User: The target is a bacterial DUF2237 domain-containing protein, and the binder is an antibody Fv. Where do they meet?

Target: MNKESQKNNEHLNVLGQKLEVCSCKPLTGWFRDGYCKYDSNDGGNHSICCIMDDNFLKYSKSQGNDLITPMPMYSFPGLKDGDHWCICLDRWRQALLDGLAPMVILEATNIKVLESVSLEKLKEYQFNKK

Starting design: VH: QVQLQQSGPRLVRPSQTLSLTCAISGDSINTDGANWSWIRQSPSRGLEWLGRTLYHFPWINEYAVSVKSRITVNPDTSRNQFTLQLNSVTPEDTALYYCARRDVTSSENYGDYWGQGTLVTVSS VL: QSALTQPASVSGSPGQSITISCTGTSSDVGGYNYVTWYQQHPDKAPKVLLYYVNKRPSGVSSRFSGSKSGNTASLTISGLQAEDQADYHCSSYESSDQYVFGGGTKLTVL

Here is the predicted structure of the unmutated complex.
């Protein structure tokens, strides 16, 4: 029985289950390990796993968050339509308020997101794997 | 140029449903990045956001908590319009009702387009 | 009655600067950078002056500026002109997924 994963928000998703991988290709996460893990040193709080779409990417760039242009010195590959990425929670919330929030992968989204966004709201943006 | 034209009754009886229509010209209702909102204004409460509909795969509707149990906002792509339905009205719903479009996809075009307003009185 | 507090009226003379306050709580103005200011002339719909606290849409004069400190957002109008006489409203996102408005401020240009 792994105590590290039980009742520990660092390793749980918004469904109360073990946090799943968001993306290994492109390799995402604050630690660039594929997971939307929470860390108190992560000022951007990259805890929400999203599916990129062109309209969100263009919107985010217009708001000063360029997710399209590669930045190799930061291990950032540039994103395109269909990529999965752990994005800054406040940027997702900004897009939500403006009606352009990308779809969310709940199983790969850190439980810490629930401090700012209700599960009901996240489910409205849930990616349907079927 | 985008224009919003409102229509609907000016007098509604208590307990009935208030229905307003906002017709859009110069743009399509399913323009990505466009938010289609209803806002009302009264002397006692000022401006109140009621809700919005928007197209971002699929249509998404969001409503103010104060009216969430009574409100529906519906897009109609075939007529290029959207509607407000507010059930079980009381005199407290008397207000000047606006529809509005917000474009947030570019800082150069970030702005609102508003309808002319419809003053609705809820009274016997 | 309004969720955000604005002064009911302010006045100034042409050429002066004036500031209109919008005070909320840590659950709205203080917690988010999503404050919008609107100008409304008599018998007209509101028009966006500033969004995201301090950003101006294309076509809005640089005489309009915005700031925020703690739970209070401020609209400053410099070089006051007669056409600035209008009602001014603030709004903010609120943590329960609502948009809330201030009560409005009537600006009189003397």
């Amino acid at each position: 029985m792994n105590k590290e994963s039980q009742k520990n928000n660092e390793h749980l998703n918004v469904l109360g289950q073990k946090l799943e991988v968001c993306s290994c290709k492109p390799l995402t996460g604050w630690f660039r390990d594929g997971y939307c893990k929470y860390d108190s040193n992560d000022g951007g709080n990259h805890s929400i796993c999203c599916i990129m779409d062109d309209n969100f990417l263009k919107y985010s760039k217009s708001q000063g968050n360029d997710l399209i242009t590669p930045m190799p010195m930061y291990s950032f590959p540039g994103l395109k339509d269909g990529d999965h990425w752990c994005i800054c929670l406040d940027r997702w919330r900004q897009a939500l308020l403006d009606g352009l929030a990308p779809m969310v992968i709940l199983e790969a989204t850190n439980i810490k997101v629930l401090e700012s966004v209700s599960l009901e709201k996240l489910k409205e943006y849930q990616f349907n794997k079927k | 140029q985008v224009q919003l034209q409102q229509s609907g009754p000016r007098l509604v009886r208590p307990s009935q449903t208030l229905s307003l229509t906002c017709a859009i010209s110069g743009d399509s209702i399913n323009t990505d990045g466009a938010n289609w909102s209803w806002i009302r204004q009264s002397p006692s409460r000022g401006l109140e956001w009621l809700g919005r509909t928007l197209y971002h795969f699929p249509w998404i509707n969001e409503y103010a908590v104060s009216v969430k149990s009574r409100i529906t906002v519906n897009p109609d792509t075939s007529r290029n319009q959207f509607t407000l339905q507010l059930n079980s009205v009381t005199p407290e719903d008397t207000a000047l009702y606006y529809c509005a479009r917000r474009d947030v996809t570019s800082s150069e075009n970030y702005g609102d387009y508003w309808g002319q307003g419809t003053l609705v009185t809820v009274s016997s | 009655q309004s969720a955000l507090t604005q002064p009911a009226s302010v006045s100034g003379s042409p050429g002066q600067s004036i500031t209109i306050s919008c005070t909320g709580t840590s659950s709205d103005v203080g917690g988010y950078n999503y404050v919008t200011w609107y100008q409304q002339h008599p018998d007209k719909a509101p028009k966006v002056l500033l969004y995201y606290v301090n950003k101006r849409p294309s076509g809005v004069s640089s005489r309009f500026s915005g700031s925020k400190s703690g739970n209070t957002a401020s609209l400053t109008i410099s070089g006051l002109q007669a056409e600035d006489q209008a009602d001014y409203h603030c709004s903010s996102y609120e943590s329960s997924d609502q948009y809330v408005f201030g009560g409005g401020t009537k600006l009189t240009v003397l």

Expert: The site spans helices and loops, centring on target Leu96 to Ala101, where a helix runs into a loop. Numbering is sequential along each chain, VH and VL included. All structures and binding outcomes here are computed, and none is measured.

User: Would VH N35S hurt the binder's grip on the target?

Expert: Yes, it is predicted to weaken binding. VH Asn35, in CDR-H1, hydrogen-bonds to the backbone of target Asp98. Serine may be too short to reach, though the variant has no reliable pose to check.

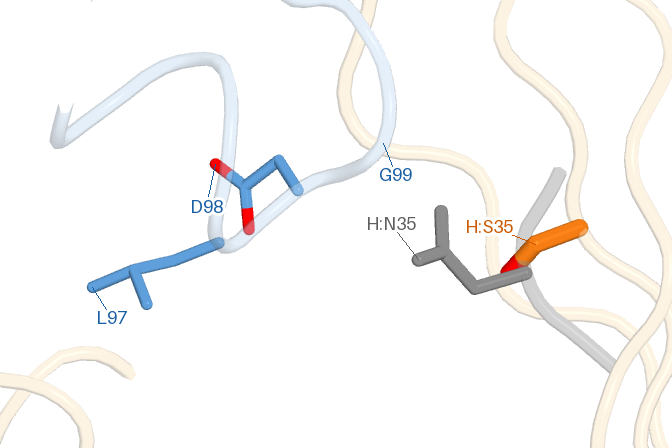
VH N35S near target Leu97, Asp98 and Gly99, with the old side chain gray, the new one orange and target residues blue. Each close-up shows one of several predicted models, with close polar atoms joined by dashes; a bond that most other predictions lack is treated as absent in the text.

User: Is VL Y93S bad news for binding?

Expert: No, it is predicted to be very good news, and this becomes the working design. In CDR-L3, serine rests against target Leu97, as tyrosine does. VH His56 trades contact with target Leu100 for Tyr125, and VH Leu54 leaves target Gly99. A smaller residue may relieve crowding, but these contacts do not explain so large a gain.

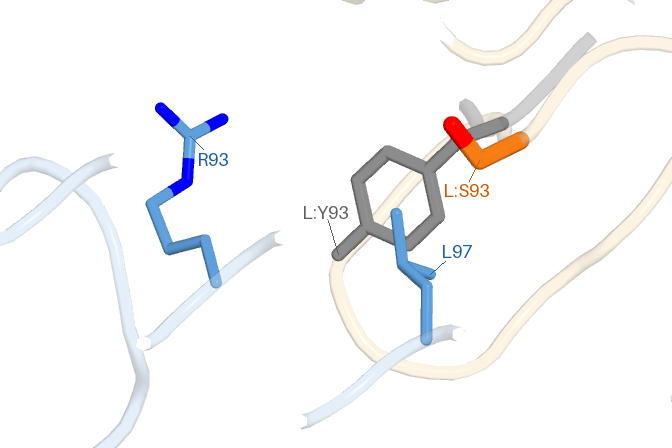
VL Y93S near target Arg93 and Leu97.

User: Evaluate VH H56Y: better binder, worse binder, or equivalent?

Expert: A far worse binder, by prediction. VH His56, in CDR-H2, hydrogen-bonds to the backbone of target Ala101 and lies against Pro102 and Tyr125. The variant cannot be placed with confidence; perhaps the larger, rigid ring cannot preserve that bond.

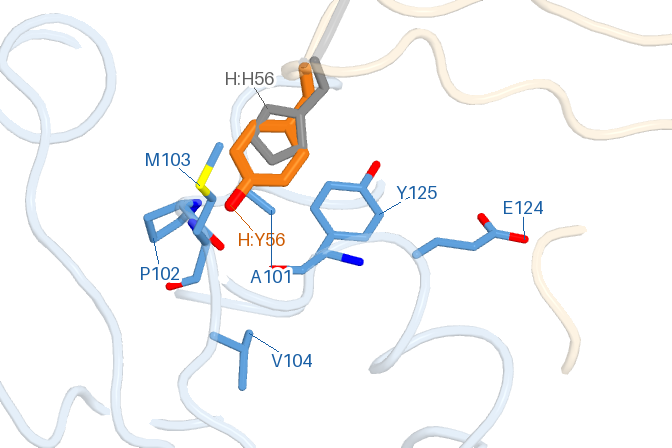
VH H56Y, overlaid on the working design's pose, near target Ala101, Pro102 and Tyr125.

User: State whether VL Y99L is favourable or unfavourable for binding.

Expert: Neither; it is modelled as neutral and is not kept. VL Tyr99, in CDR-L3, touches target Leu97 and hydrogen-bonds to its backbone, whereas leucine makes no lasting contact. VL Tyr52 also loses target Gln94, while VH Leu54 regains target Gly99. This hydrogen bond seems dispensable.

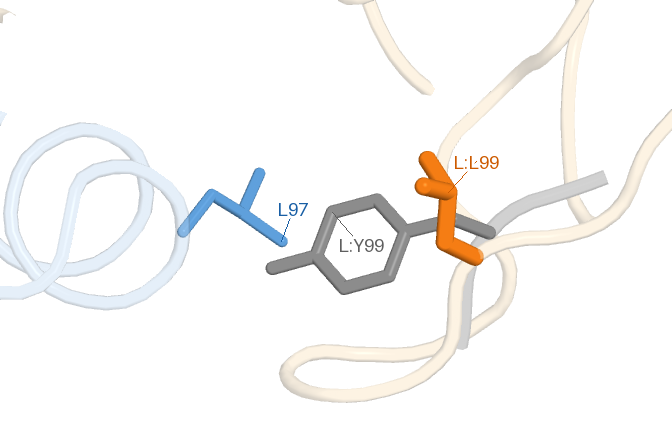
VL Y99L near target Leu97.

User: Would VH G33E weaken the binder's hold?

Expert: Yes, predicted binding falls sharply. VH Gly33, in CDR-H1, only grazes target Asp98, Gly99 and Leu100. No dependable pose emerges with glutamate, which probably lacks room and may bring a negative charge too near target Asp98.

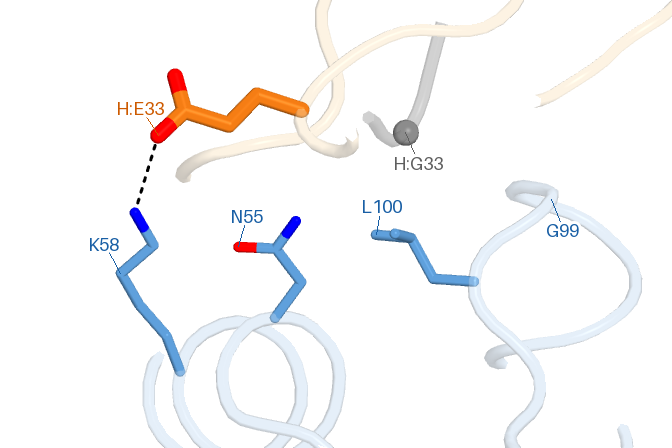
VH G33E near target Asn55, Lys58, Gly99 and Leu100.

User: Is the VH D32N mutation bad news?

Expert: No, it is expected to be neither good nor bad, so aspartate stays. VH Asp32, in CDR-H1, touches target Asn55 and hydrogen-bonds to it. Asparagine keeps the contact without the bond, and VH Leu54 picks up target Gly99. Neither the bond nor the charge appears essential.

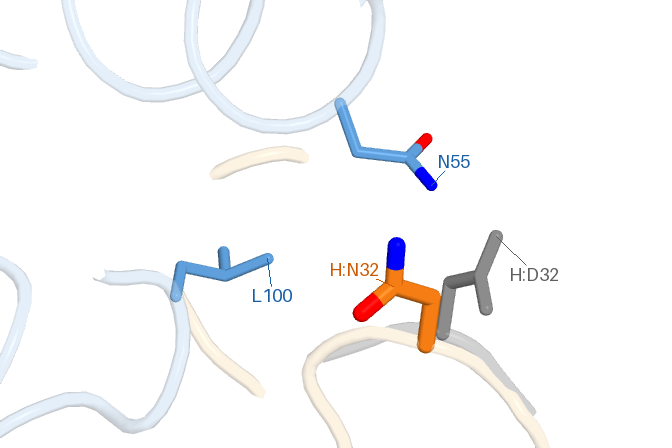
VH D32N near target Asn55 and Leu100.

User: And VH D32E: better, worse, or equivalent?

Expert: Equivalent in the predictions, leaving the working design unchanged. The longer glutamate gives up the hydrogen bond and merely brushes target Asn55 and Leu100. VH Leu54 and Phe57 gain contacts with target Gly99 and Tyr125, respectively, which may offset any small loss.

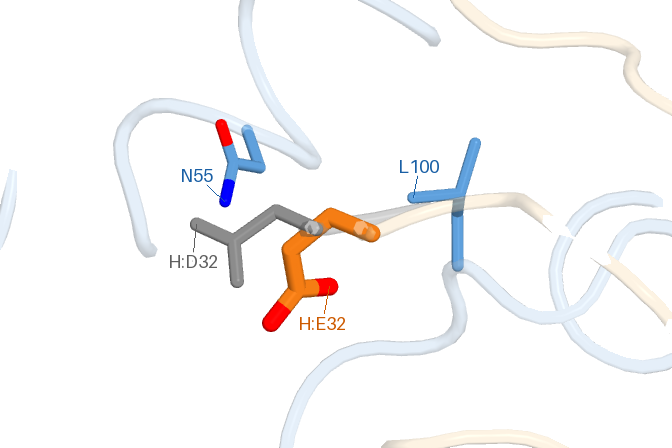
VH D32E near target Asn55 and Leu100.

User: Is VL Y52R favourable or unfavourable?

Expert: Unfavourable, as modelled. VL Tyr52, in CDR-L2, hydrogen-bonds to target Tyr59 and Asp98 and sits against Gln63, Gln94 and Asp98. Arginine retains only the Gln94 contact and forms no salt bridge with Asp98. Although VH Leu54 gains target Gly99, a flexible cation seems a poor substitute for the ring and its hydroxyl.

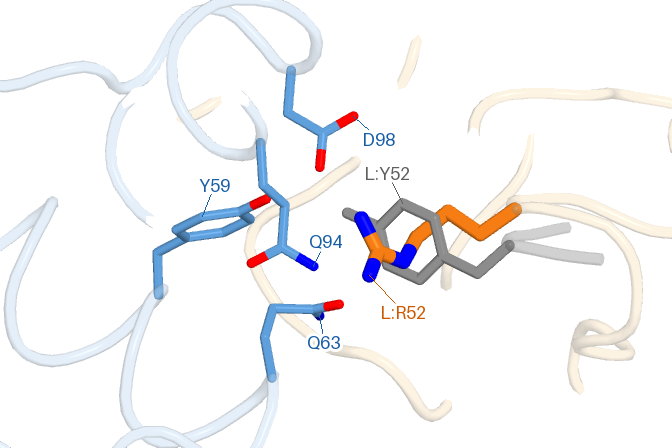
VL Y52R near target Tyr59, Gln63, Gln94 and Asp98.

User: Would VL Y34T hurt the grip?

Expert: Yes, it is expected to weaken binding greatly. VL Tyr34, in CDR-L1, covers target Leu97 and Asp98, hydrogen-bonding to the backbone of the first and the side chain of the second. The variant's placement is uncertain, but threonine is probably too short to do either job.

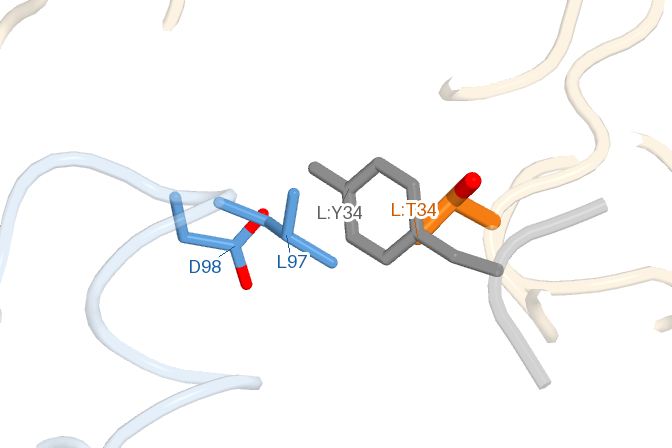
VL Y34T near target Leu97 and Asp98.

User: Does VH N35Y spell bad news for binding?

Expert: Yes, predicted binding is weaker. Tyrosine leans on target Asp98 but lacks asparagine's bond to its backbone. VH Glu62 gains a hydrogen bond to target Tyr125, while VH Asp32 and VL Tyr52 lose their packing against target Asn55 and Gln94, respectively. The new contacts apparently fail to cover the losses.

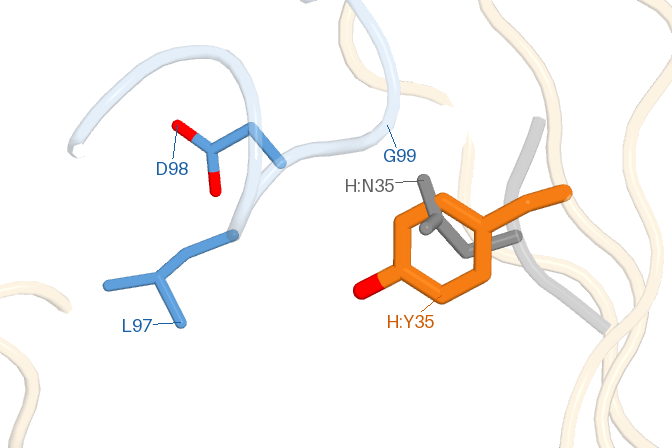
VH N35Y near target Leu97, Asp98 and Gly99.

User: Evaluate VH N35W: better, worse, or equivalent?

Expert: A worse binder, as computed. Tryptophan also meets target Asp98 without the backbone bond, though VH Leu54 and His56 add contacts with target Gly99 and Ala101. Since serine and both aromatics fall short, asparagine's particular reach and hydrogen bonding probably matter.

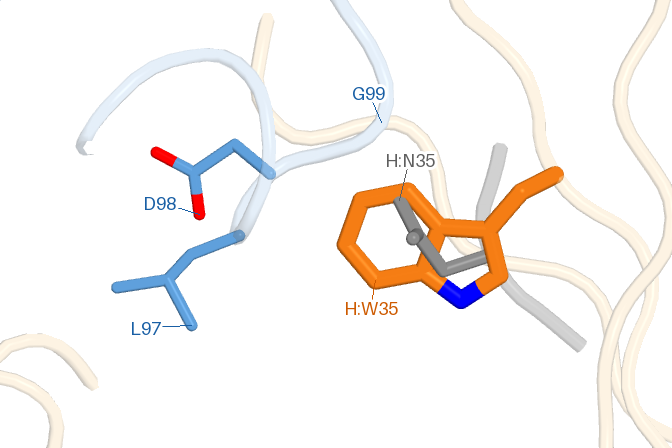
VH N35W near target Leu97, Asp98 and Gly99.

User: State whether VH R52T is favourable or unfavourable.

Expert: Strongly unfavourable, by prediction. VH Arg52, in CDR-H2, hydrogen-bonds to the backbone of target Leu96 and Leu97. Exposed carbonyls at a helix end suit a long, positive donor. Threonine presumably cannot reach them, though this step yields no trustworthy pose.

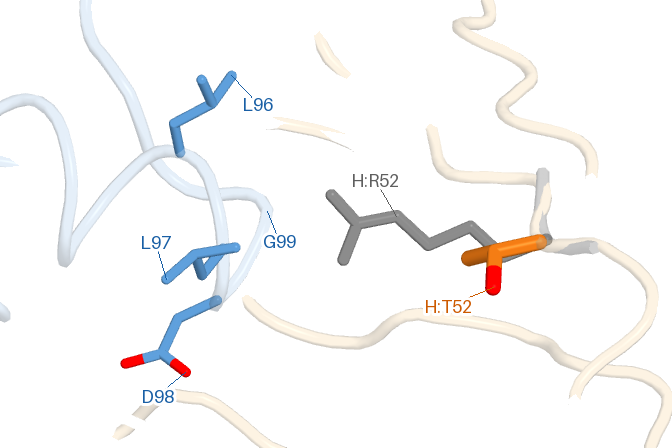
VH R52T, overlaid on the working design's pose, near target Leu96, Leu97, Asp98 and Gly99.

User: Would VL Y34F loosen the binder's hold?

Expert: Yes, modelled binding weakens. Phenylalanine still lies against target Leu97 and Asp98 but loses both hydrogen bonds, while VH Leu54 gains target Gly99. The drop is smaller than with threonine, suggesting that the ring and the hydroxyl each contribute.

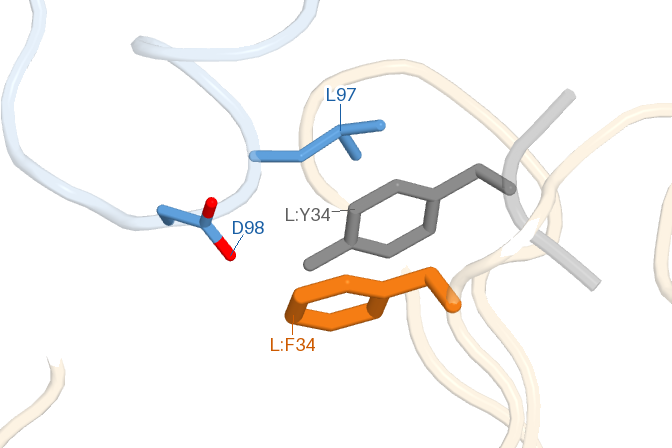
VL Y34F near target Leu97 and Asp98.

User: Is VL D97N bad news?

Expert: Yes, very bad news for predicted binding. VL Asp97, in CDR-L3, sits against target Lys121 and forms a salt bridge with it. The variant's pose is unresolved, but asparagine is nearly the same size, so the missing charge is the likely cause.

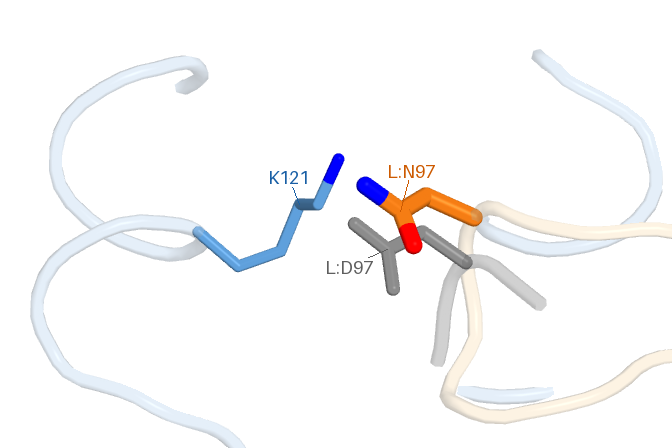
VL D97N near target Lys121.

User: Does VH P58K give a better, worse, or equivalent binder?

Expert: A better one, as predicted, and it joins VL Y93S in the working design. VH Pro58, in CDR-H2, has no consistent target contact, whereas lysine hydrogen-bonds to the backbone of target Glu124. VH Leu54, His56 and Phe57 gain target Gly99, Leu100 and Asp53, respectively, while VH His56 leaves target Tyr125. Both the new bond and a loop freed from proline's constraint may help.

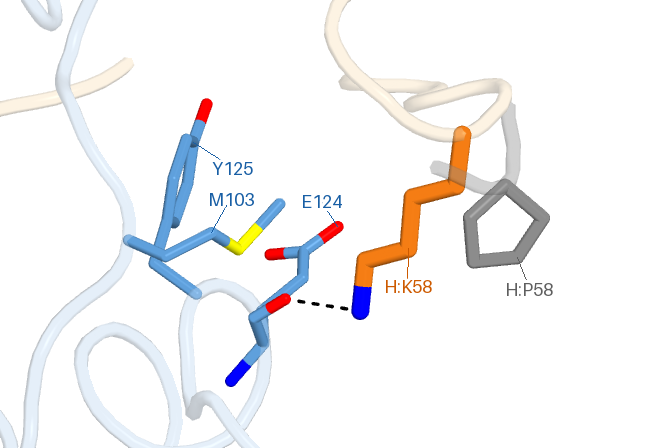
VH P58K near target Met103, Glu124 and Tyr125.

User: Is VH H56R favourable or unfavourable?

Expert: Favourable in the predictions, and it is carried forward. Arginine keeps histidine's contact with target Leu100 and its bond to the Ala101 backbone, adding a bond to the Leu100 backbone and a salt bridge with Asp53. VH Phe57 gains target Pro102, while VH Thr105 loses target Leu100. A flexible, positive donor seems to fit where tyrosine does not.

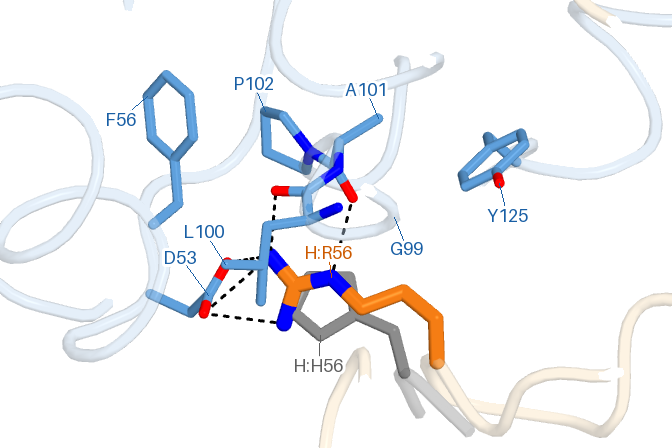
VH H56R near target Asp53, Leu100, Ala101 and Pro102.

User: Which design ranks highest overall?

Expert: The one carrying VL Y93S + VH P58K + VH H56R. It is predicted to bind far better than the start, with a confidently modelled interface.

Final design: VH: QVQLQQSGPRLVRPSQTLSLTCAISGDSINTDGANWSWIRQSPSRGLEWLGRTLYRFKWINEYAVSVKSRITVNPDTSRNQFTLQLNSVTPEDTALYYCARRDVTSSENYGDYWGQGTLVTVSS VL: QSALTQPASVSGSPGQSITISCTGTSSDVGGYNYVTWYQQHPDKAPKVLLYYVNKRPSGVSSRFSGSKSGNTASLTISGLQAEDQADYHCSSSESSDQYVFGGGTKLTVL

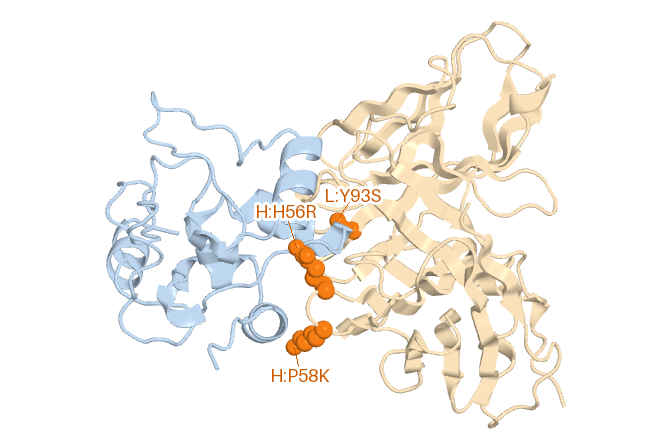
The whole final complex, with the target pale blue, the binder pale orange and side chains that differ from the start as orange spheres.

User: What does this target want from a binder?

Expert: The predictions favour hydrogen bonds to the target's exposed backbone: VH Arg52 to Leu96 and Leu97, VH Asn35 to Asp98, VH Arg56 to Leu100 and Ala101, and VH Lys58 to Glu124. They also favour tyrosines at VL 34 and 52 around target Asp98, a small serine at VL 93 beside target Leu97, and two charge pairs: VL Asp97 with target Lys121, and VH Arg56 with target Asp53. VH 32 and VL 99 tolerate the mutations tried.

They argue against glutamate in place of VH Gly33, serine or large aromatics at VH 35, tyrosine at VH 56 and arginine at VL 52. They likewise disfavour shortening VH Arg52, neutralising VL Asp97, or stripping VL Tyr34 of its ring or hydroxyl.